Scientist: The target is a response regulatory domain-containing protein from Sphingomonadales: MSCDYDGRGADGVMADSKGREREGMAEGKSILVVEDEAMIGMMLEDYLETLGYRLHGIAMSVDDACDQARQGGFDAALIDCNLQGEKSWPVADILAERGVPFVFATGGMADDLPQQHASRPTLAKPFTIGAVERALGKVLAAG

The starting design is a minibinder of 82 residues: LYEELRRELIRRLKASDLDEYERKEFIKRFDTLEVAFEEIAGASPEERERRYTRFRDKVYEYFEKWKEEYKERKKKKHFFFQ

The two are predicted to dock like this:
Amino acid sequence: MSCDYDGRGADGVMADSKGREREGMAEGKSILVVEDEAMIGMMLEDYLETLGYRLHGIAMSVDDACDQARQGGFDAALIDCNLQGEKSWPVADILAERGVPFVFATGGMADDLPQQHASRPTLAKPFTIGAVERALGKVLAAG
Amino acid sequence: LYEELRRELIRRLKASDLDEYERKEFIKRFDTLEVAFEEIAGASPEERERRYTRFRDKVYEYFEKWKEEYKERKKKKHFFFQ
């Protein structure tokens, strides 16, 4: 008798599927995490999976992160400003040179970025899944 | 979820060879996960169980690694002060 909401189910009729292409492109995007605190890395892995991203990997040192940034193969990065007492600016420089979008994660004031990265988005720790979603969505949309 | 795991970790920290500074440092780092556990608590029951189990298992793995690294540092300090 009634199939009313079936016709409204927006089933395969969604010509907006082209608008939904953004949905498919966002889902499955891979993210490099550069973070030396294991528990924060665990949190980011959980957040990324929940949001529909893939974790490319977690780099825990500047040298490893630079190596991974040079290799590429990911769509964006979330990088801690400090890795075991070193600044992650060399990682950011490589990502910028390669045109890979990224977000800084900071443990304090977000205003210590070097001038070449002063306009990059930042996330203050501890950050929520919503903040991560907004930051990654923003940088991926701009790219 | 968070408070239960935190109590268990404190119990395990007290039973370990870690000194007071190391125990406080471990808990301080664990406490950065509170926000994530709050968000997990708001998930569906199935997602909550899966995410919590994964977090818990990784935290225990990290705790074992922390204890092992401390033992190596403790051996070096012991030789120095002999």

Where do they meet?

Colleague: Binder helices 2 and 3 cover a mostly helical site. The target offers a nonpolar patch around Met39, Ile40, Met42, Met43 and Tyr47, bordered by acidic Glu37, Glu45, Asp46 and Glu49 and by the stretch from Pro126 to Ile129. All structures and effects here are computed, and none is measured. Each variant changes the template, meaning the best binder design so far.

Scientist: In helix 2, Leu33 rests against target Met39. Would you keep the p.Leu33Phe variant or drop it?

Colleague: Drop it; predicted binding suffers badly. The ring reaches target Met43 as well as Met39, but binder Phe55 loses target Met43 and Asp46, and binder Val35 loses target Pro126. The extra bulk probably displaces its neighbours.

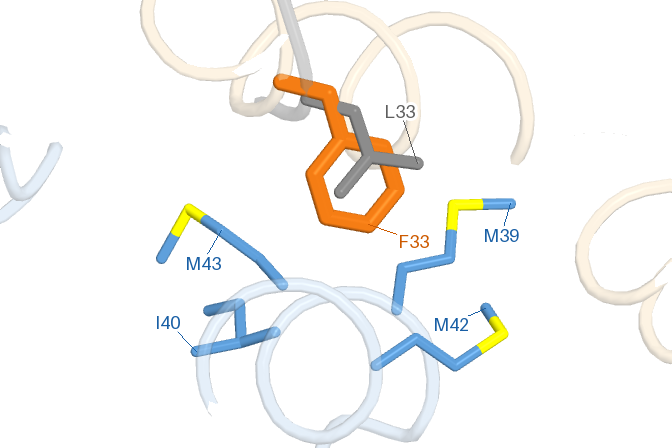
The p.Leu33Phe change, with the old side chain gray, the new one orange, and target Met39, Ile40, Met42 and Met43 blue. In every panel, a dashed line is a polar contact in that particular model; only those that persist from model to model count as bonds in the text.

Scientist: Arg51, in helix 3, lies against target Asp46 and forms a salt bridge with it. True or false: p.Arg51Lys alters binding very little.

Colleague: False; modelled binding deteriorates. Lysine keeps the bridge and hydrogen-bonds to target Thr50, but the packing against Asp46 goes, as do binder Glu39's hydrogen bonds to the target. Arginine's broad, flat tip may seat the helix better.

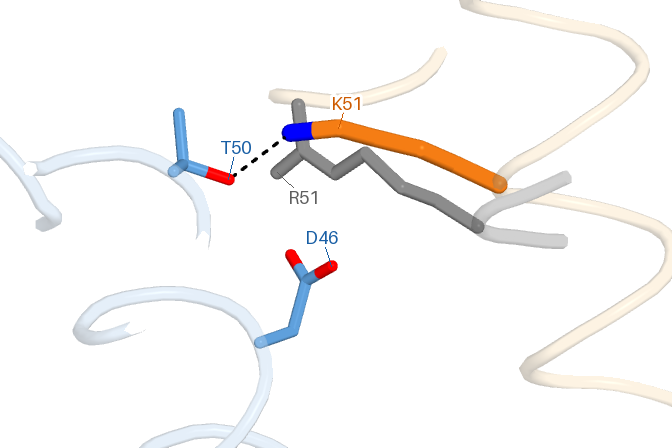
The p.Arg51Lys change beside target Asp46 and Thr50.

Scientist: Glu39, in helix 2, touches target Tyr47, Thr128 and Ile129, hydrogen-bonding to the tyrosine and the Ile129 backbone. Lys58, in helix 3, meets target Met42 and pairs with Glu45. Would p.Glu39Asp + p.Lys58Pro bind weaker than the template, or stronger?

Colleague: Much weaker, the predictions say, and no reliable bound arrangement emerges. Proline may break helix 3, and aspartate may fall short of its partners, but their effects can't be separated.

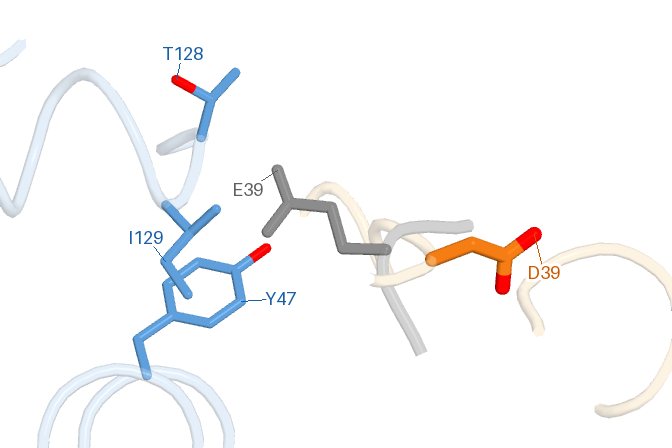
The p.Glu39Asp change with target Tyr47, Thr128 and Ile129.

Scientist: Does p.Arg51Tyr, replacing the salt-bridge partner of target Asp46, favour binding or disfavour it?

Colleague: It strongly disfavours it in the model, which cannot place the binder with confidence. A rigid, uncharged ring is presumably a poor substitute for a positive group beside that acid.

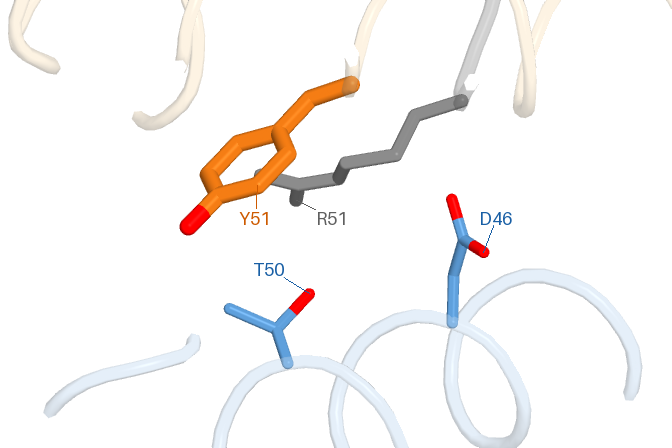
The p.Arg51Tyr change near target Asp46 and Thr50.

Scientist: With p.Glu39Ile, a nonpolar residue replaces the glutamate that hydrogen-bonds to target Tyr47 and Ile129. Is the effect on affinity enhancing, neutral or detrimental?

Colleague: Detrimental, as computed. Isoleucine still touches both residues but gives up the hydrogen bonds and the contact with target Thr128, while binder Val35 loses target Pro126. This edge may prefer a flexible side chain with a polar end.

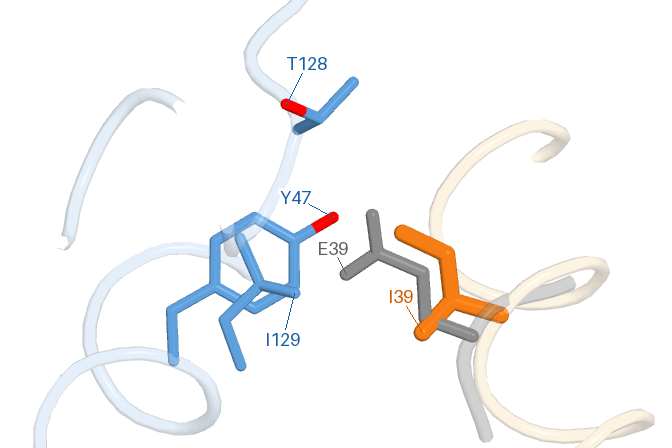
The p.Glu39Ile change among target Tyr47, Thr128 and Ile129.

Scientist: Thr32, in helix 2, only grazes target Met39 and Ile40. Keep or toss p.Thr32Leu?

Colleague: Keep; predicted binding improves, and this becomes the template. Leucine settles against target Glu37 and Ile40, and binder Leu33 gains target Met43. A longer nonpolar side chain probably fills space that threonine leaves open, and leucine also suits a helix better.

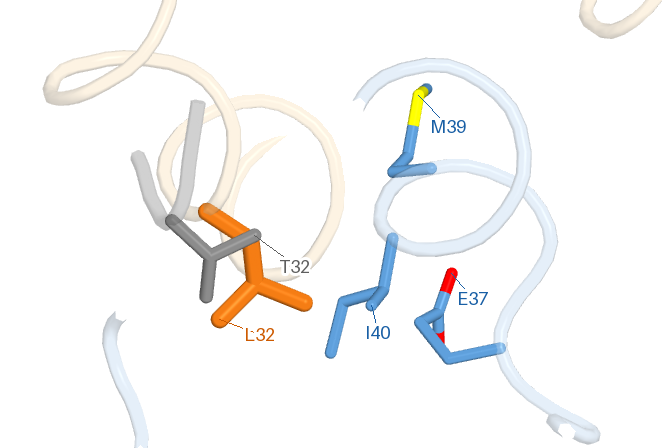
The p.Thr32Leu change with target Glu37, Met39 and Ile40.

Scientist: Binder Leu33 now touches target Met39 and Met43, while Tyr62, in helix 3, covers target Ala38, Met39 and Met42. Would you keep p.Leu33Gly + p.Tyr62Phe or drop it?

Colleague: Drop it; binding is expected to suffer greatly, and the binder's placement becomes uncertain. Glycine removes a nonpolar contact and may loosen the helix, while phenylalanine lacks tyrosine's hydroxyl. Either could contribute.

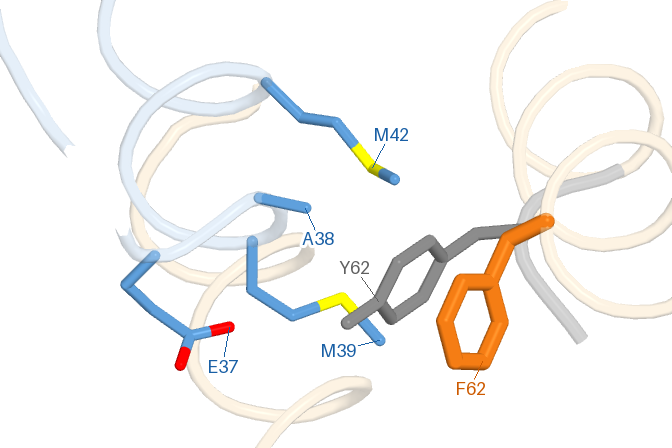
The p.Tyr62Phe change, overlaid on the earlier design's pose, with target Glu37, Ala38, Met39 and Met42.

Scientist: In this template, binder Glu39 simply leans on target Tyr47 and Ile129. True or false: p.Glu39Leu makes little difference to binding.

Colleague: False; computed binding deteriorates sharply. Leucine touches the same two residues, though binder Ala36 loses target Tyr47. The contacts hardly explain so large a drop, but again a nonpolar residue seems unable to replace this glutamate.

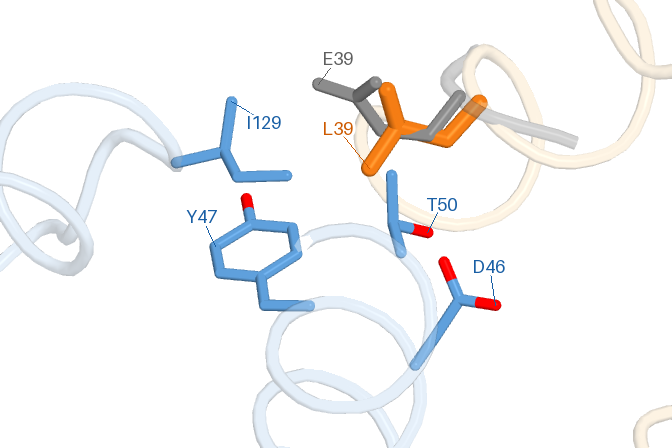
The p.Glu39Leu change, with the old binder overlaid on the new pose, near target Asp46, Tyr47, Thr50 and Ile129.

Scientist: Binder Leu32 contacts target Glu37 and Ile40, and binder Arg51 pairs with target Asp46. Would p.Leu32Pro + p.Arg51Lys bind weaker or stronger?

Colleague: Far weaker, by prediction, and the binder shifts position. Proline only brushes target Met43 and Pro126, while lysine holds target Asp46 and hydrogen-bonds to Thr50. Binder Phe55 and Tyr62 each lose a methionine contact. Lysine alone is unfavourable in the starting design, and proline plausibly adds a distortion of helix 2.

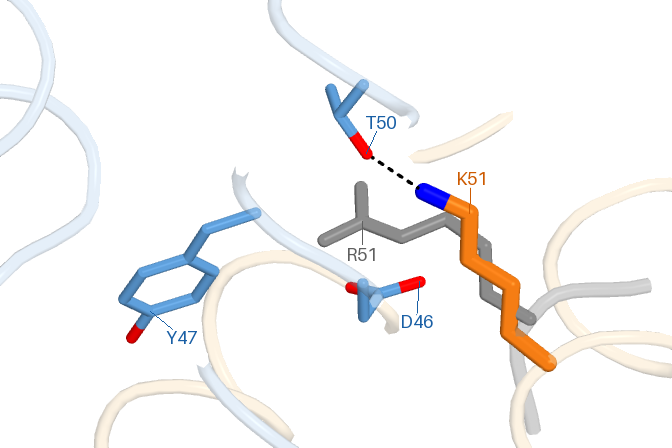
The p.Arg51Lys change with target Asp46, Tyr47 and Thr50.

Scientist: Binder Glu39 meets target Tyr47 and Ile129, and Val59, in helix 3, meets target Met39. Does p.Glu39Ala + p.Val59Thr favour binding or disfavour it?

Colleague: It disfavours it in the model. Alanine scarcely reaches those two partners, and threonine only skims target Met39 and Met42. Thinner packing at either position could be responsible.

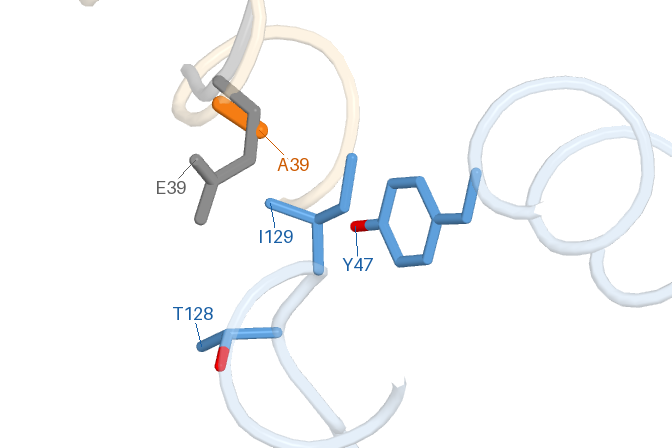
The p.Glu39Ala change beside target Tyr47, Thr128 and Ile129.

Scientist: Arg7, in helix 1, has no lasting contact with the target. How would you classify p.Arg7Asn: enhancing, neutral or detrimental?

Colleague: Neutral for predicted affinity, so the template stays. Asparagine makes no lasting contact either, which probably explains it. Elsewhere, binder Arg51 gains a hydrogen bond to target Thr50, and binder Arg50 loses its salt bridge to target Glu49.

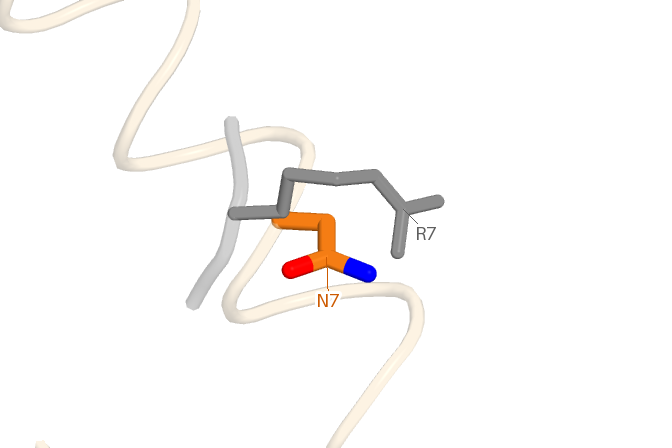
The p.Arg7Asn change, with no target residue close enough to draw.

Scientist: Binder Leu33 sits on target Met39 and Met43, and Ala36, a helical turn along, on target Tyr47. Keep or toss p.Leu33Tyr + p.Ala36Ile?

Colleague: Toss; modelled binding worsens greatly, leaving no trustworthy pose. Two larger side chains probably crowd this face of helix 2. That echoes phenylalanine at binder position 33, though neither change is isolated here.

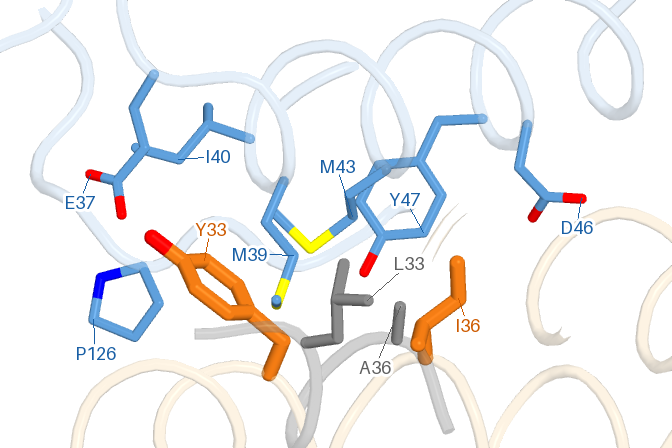
The p.Leu33Tyr + p.Ala36Ile changes amid target residues including Met39, Ile40, Met43 and Tyr47.

Scientist: Binder Glu47, in helix 3, makes only glancing contact with target Thr50. Would you keep p.Glu47Lys or drop it?

Colleague: Drop it; predicted binding suffers. Lysine finds no steady partner on the target, and the contacts don't explain the loss. Adding positive charge near an acidic site is apparently not enough.

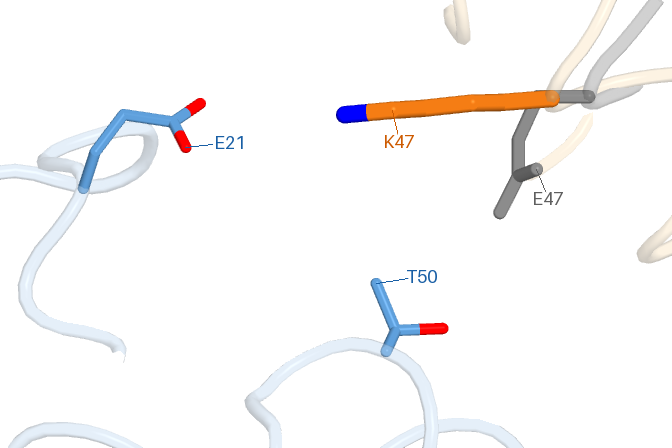
The p.Glu47Lys change with target Glu21 and Thr50.

Scientist: Val35, in helix 2, touches target Pro126, and Phe55, in helix 3, spans target Met42, Met43 and Asp46. True or false: p.Val35Ile + p.Phe55Leu alters binding very little.

Colleague: False; computed binding improves, and both changes enter the template. Isoleucine lightly brushes target Met43, Tyr47, Phe127 and Thr128, and leucine retains only target Met42. However, binder Arg51 gains a hydrogen bond to target Thr50, and binder Arg54 now lies against target Glu49. A smaller residue at 55 may let helix 3 settle, but neither change can take the credit alone.

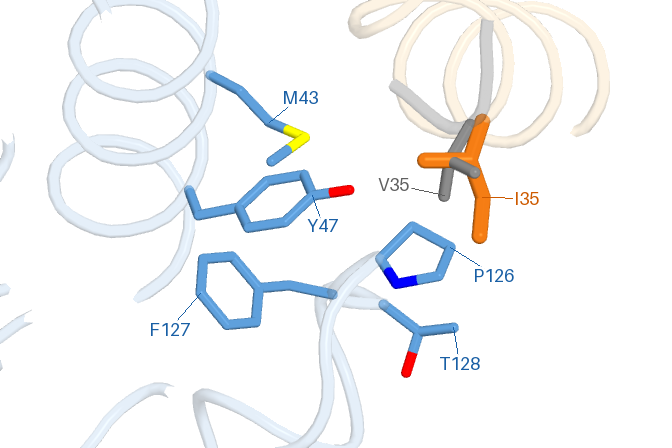
The p.Val35Ile change with target Met43, Tyr47, Pro126, Phe127 and Thr128.

Scientist: Binder Ile35 has those light contacts, and binder Arg51 engages target Asp46 and Thr50. Would p.Ile35Leu + p.Arg51Pro bind weaker or stronger?

Colleague: Much weaker is the expectation. Leucine reaches target Pro126, but proline hardly meets Asp46, and the salt bridge and hydrogen bond vanish. Binder Glu39 also loses its packing against target Tyr47, as does binder Arg54 against target Glu49. I suspect the lost charge and a disturbed helix, although leucine may contribute.

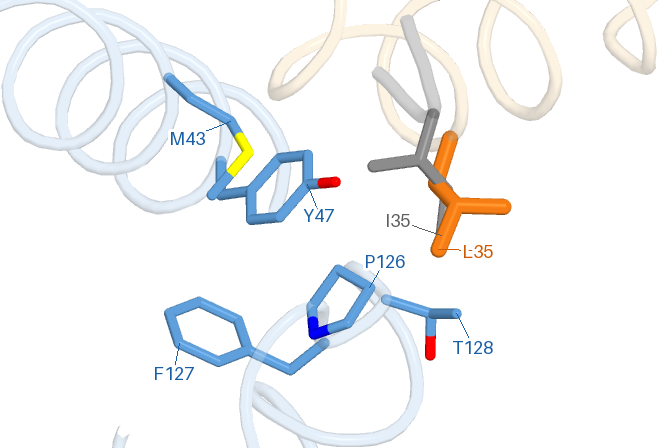
The p.Ile35Leu change with target Met43, Tyr47, Pro126, Phe127 and Thr128.

Scientist: Binder Ala36 nestles against target Met43 and Tyr47, while Asp57, in helix 3, has no steady target partner. Does p.Ala36Val + p.Asp57Arg favour binding or disfavour it?

Colleague: Neither, the model suggests, so the template stands. Valine keeps alanine's partners and arginine finds none, so the interface probably feels little difference.

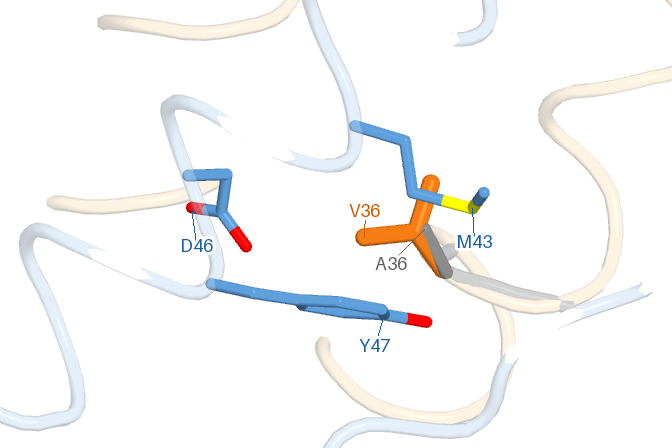
The p.Ala36Val change beside target Met43, Asp46 and Tyr47.

Scientist: Take p.Ala36Val alone, at that same contact with target Met43 and Tyr47. Enhancing, neutral or detrimental?

Colleague: Neutral, as predicted affinity goes, and alanine stays. Valine touches both residues, while binder Glu39 loses target Thr128. There seems to be room for slightly more bulk, but no reward for it.

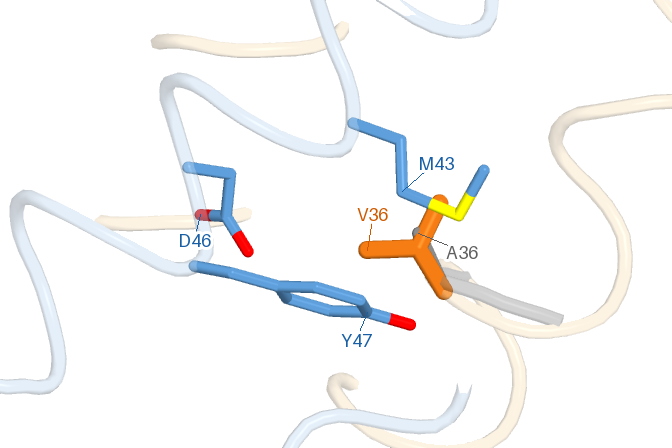
The p.Ala36Val change, with the old binder overlaid on the new pose, near target Met43, Asp46 and Tyr47.

Scientist: Arg54, in helix 3, forms salt bridges with target Asp46 and Glu49, and binder Ala36 still meets target Met43 and Tyr47. Keep or toss p.Ala36Val + p.Arg54Lys?

Colleague: Either; modelled binding is about the same, and neither change is carried forward. Valine preserves its position's contacts, and lysine bridges only to target Glu49. One salt bridge may suffice here, perhaps because binder Arg51 already serves target Asp46.

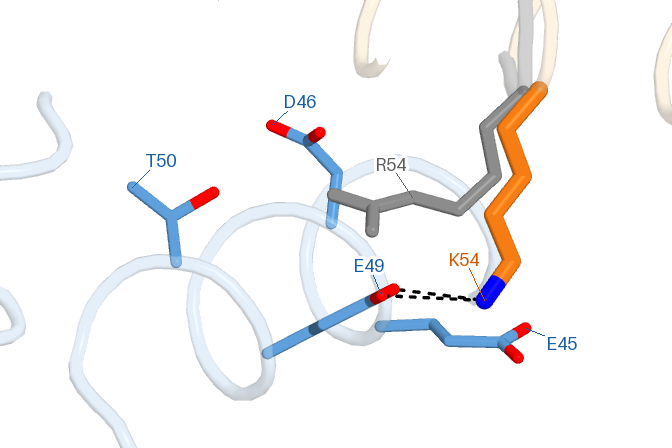
The p.Arg54Lys change among target Glu45, Asp46, Glu49 and Thr50.

Scientist: Which design comes out best overall?

Colleague: The one carrying p.Thr32Leu + p.Val35Ile + p.Phe55Leu. It is predicted to bind far better than the starting design, with a confidently modelled interface. Its sequence is: LYEELRRELIRRLKASDLDEYERKEFIKRFDLLEIAFEEIAGASPEERERRYTRLRDKVYEYFEKWKEEYKERKKKKHFFFQ

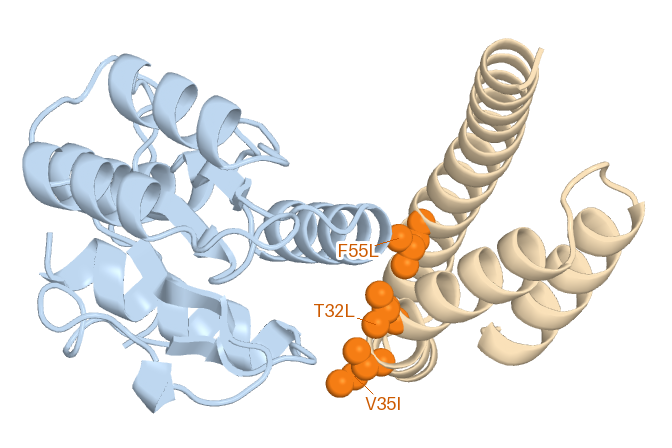
The whole final complex, with the target pale blue, the binder pale orange, and side chains that differ from the start as orange spheres.

Scientist: So what does this target want from a binder?

Colleague: The predictions favour a closely fitted nonpolar centre. Leucines at binder positions 32 and 33 cover target Ile40, Met39 and Met43, while binder Phe26 and Tyr62 add rings against target Met39. Binder position 36 accepts alanine or valine. Leucine at 55, against target Met42, is favoured together with isoleucine at 35.

Around that centre, they favour long, charged side chains. Binder Arg29, Arg51, Arg54 and Lys58 pair with target Glu37, Asp46, Glu49 and Glu45, respectively. Binder position 51 prefers arginine, whereas 54 appears to tolerate lysine. At binder position 39, glutamate fares best, and it can hydrogen-bond to target Tyr47 and the Ile129 backbone.

The predictions argue against aromatic bulk at binder positions 33 and 51, nonpolar replacements at 39, and lysine at 47. Proline or glycine in the contacting helices also looks worth avoiding, although each appears only alongside another change.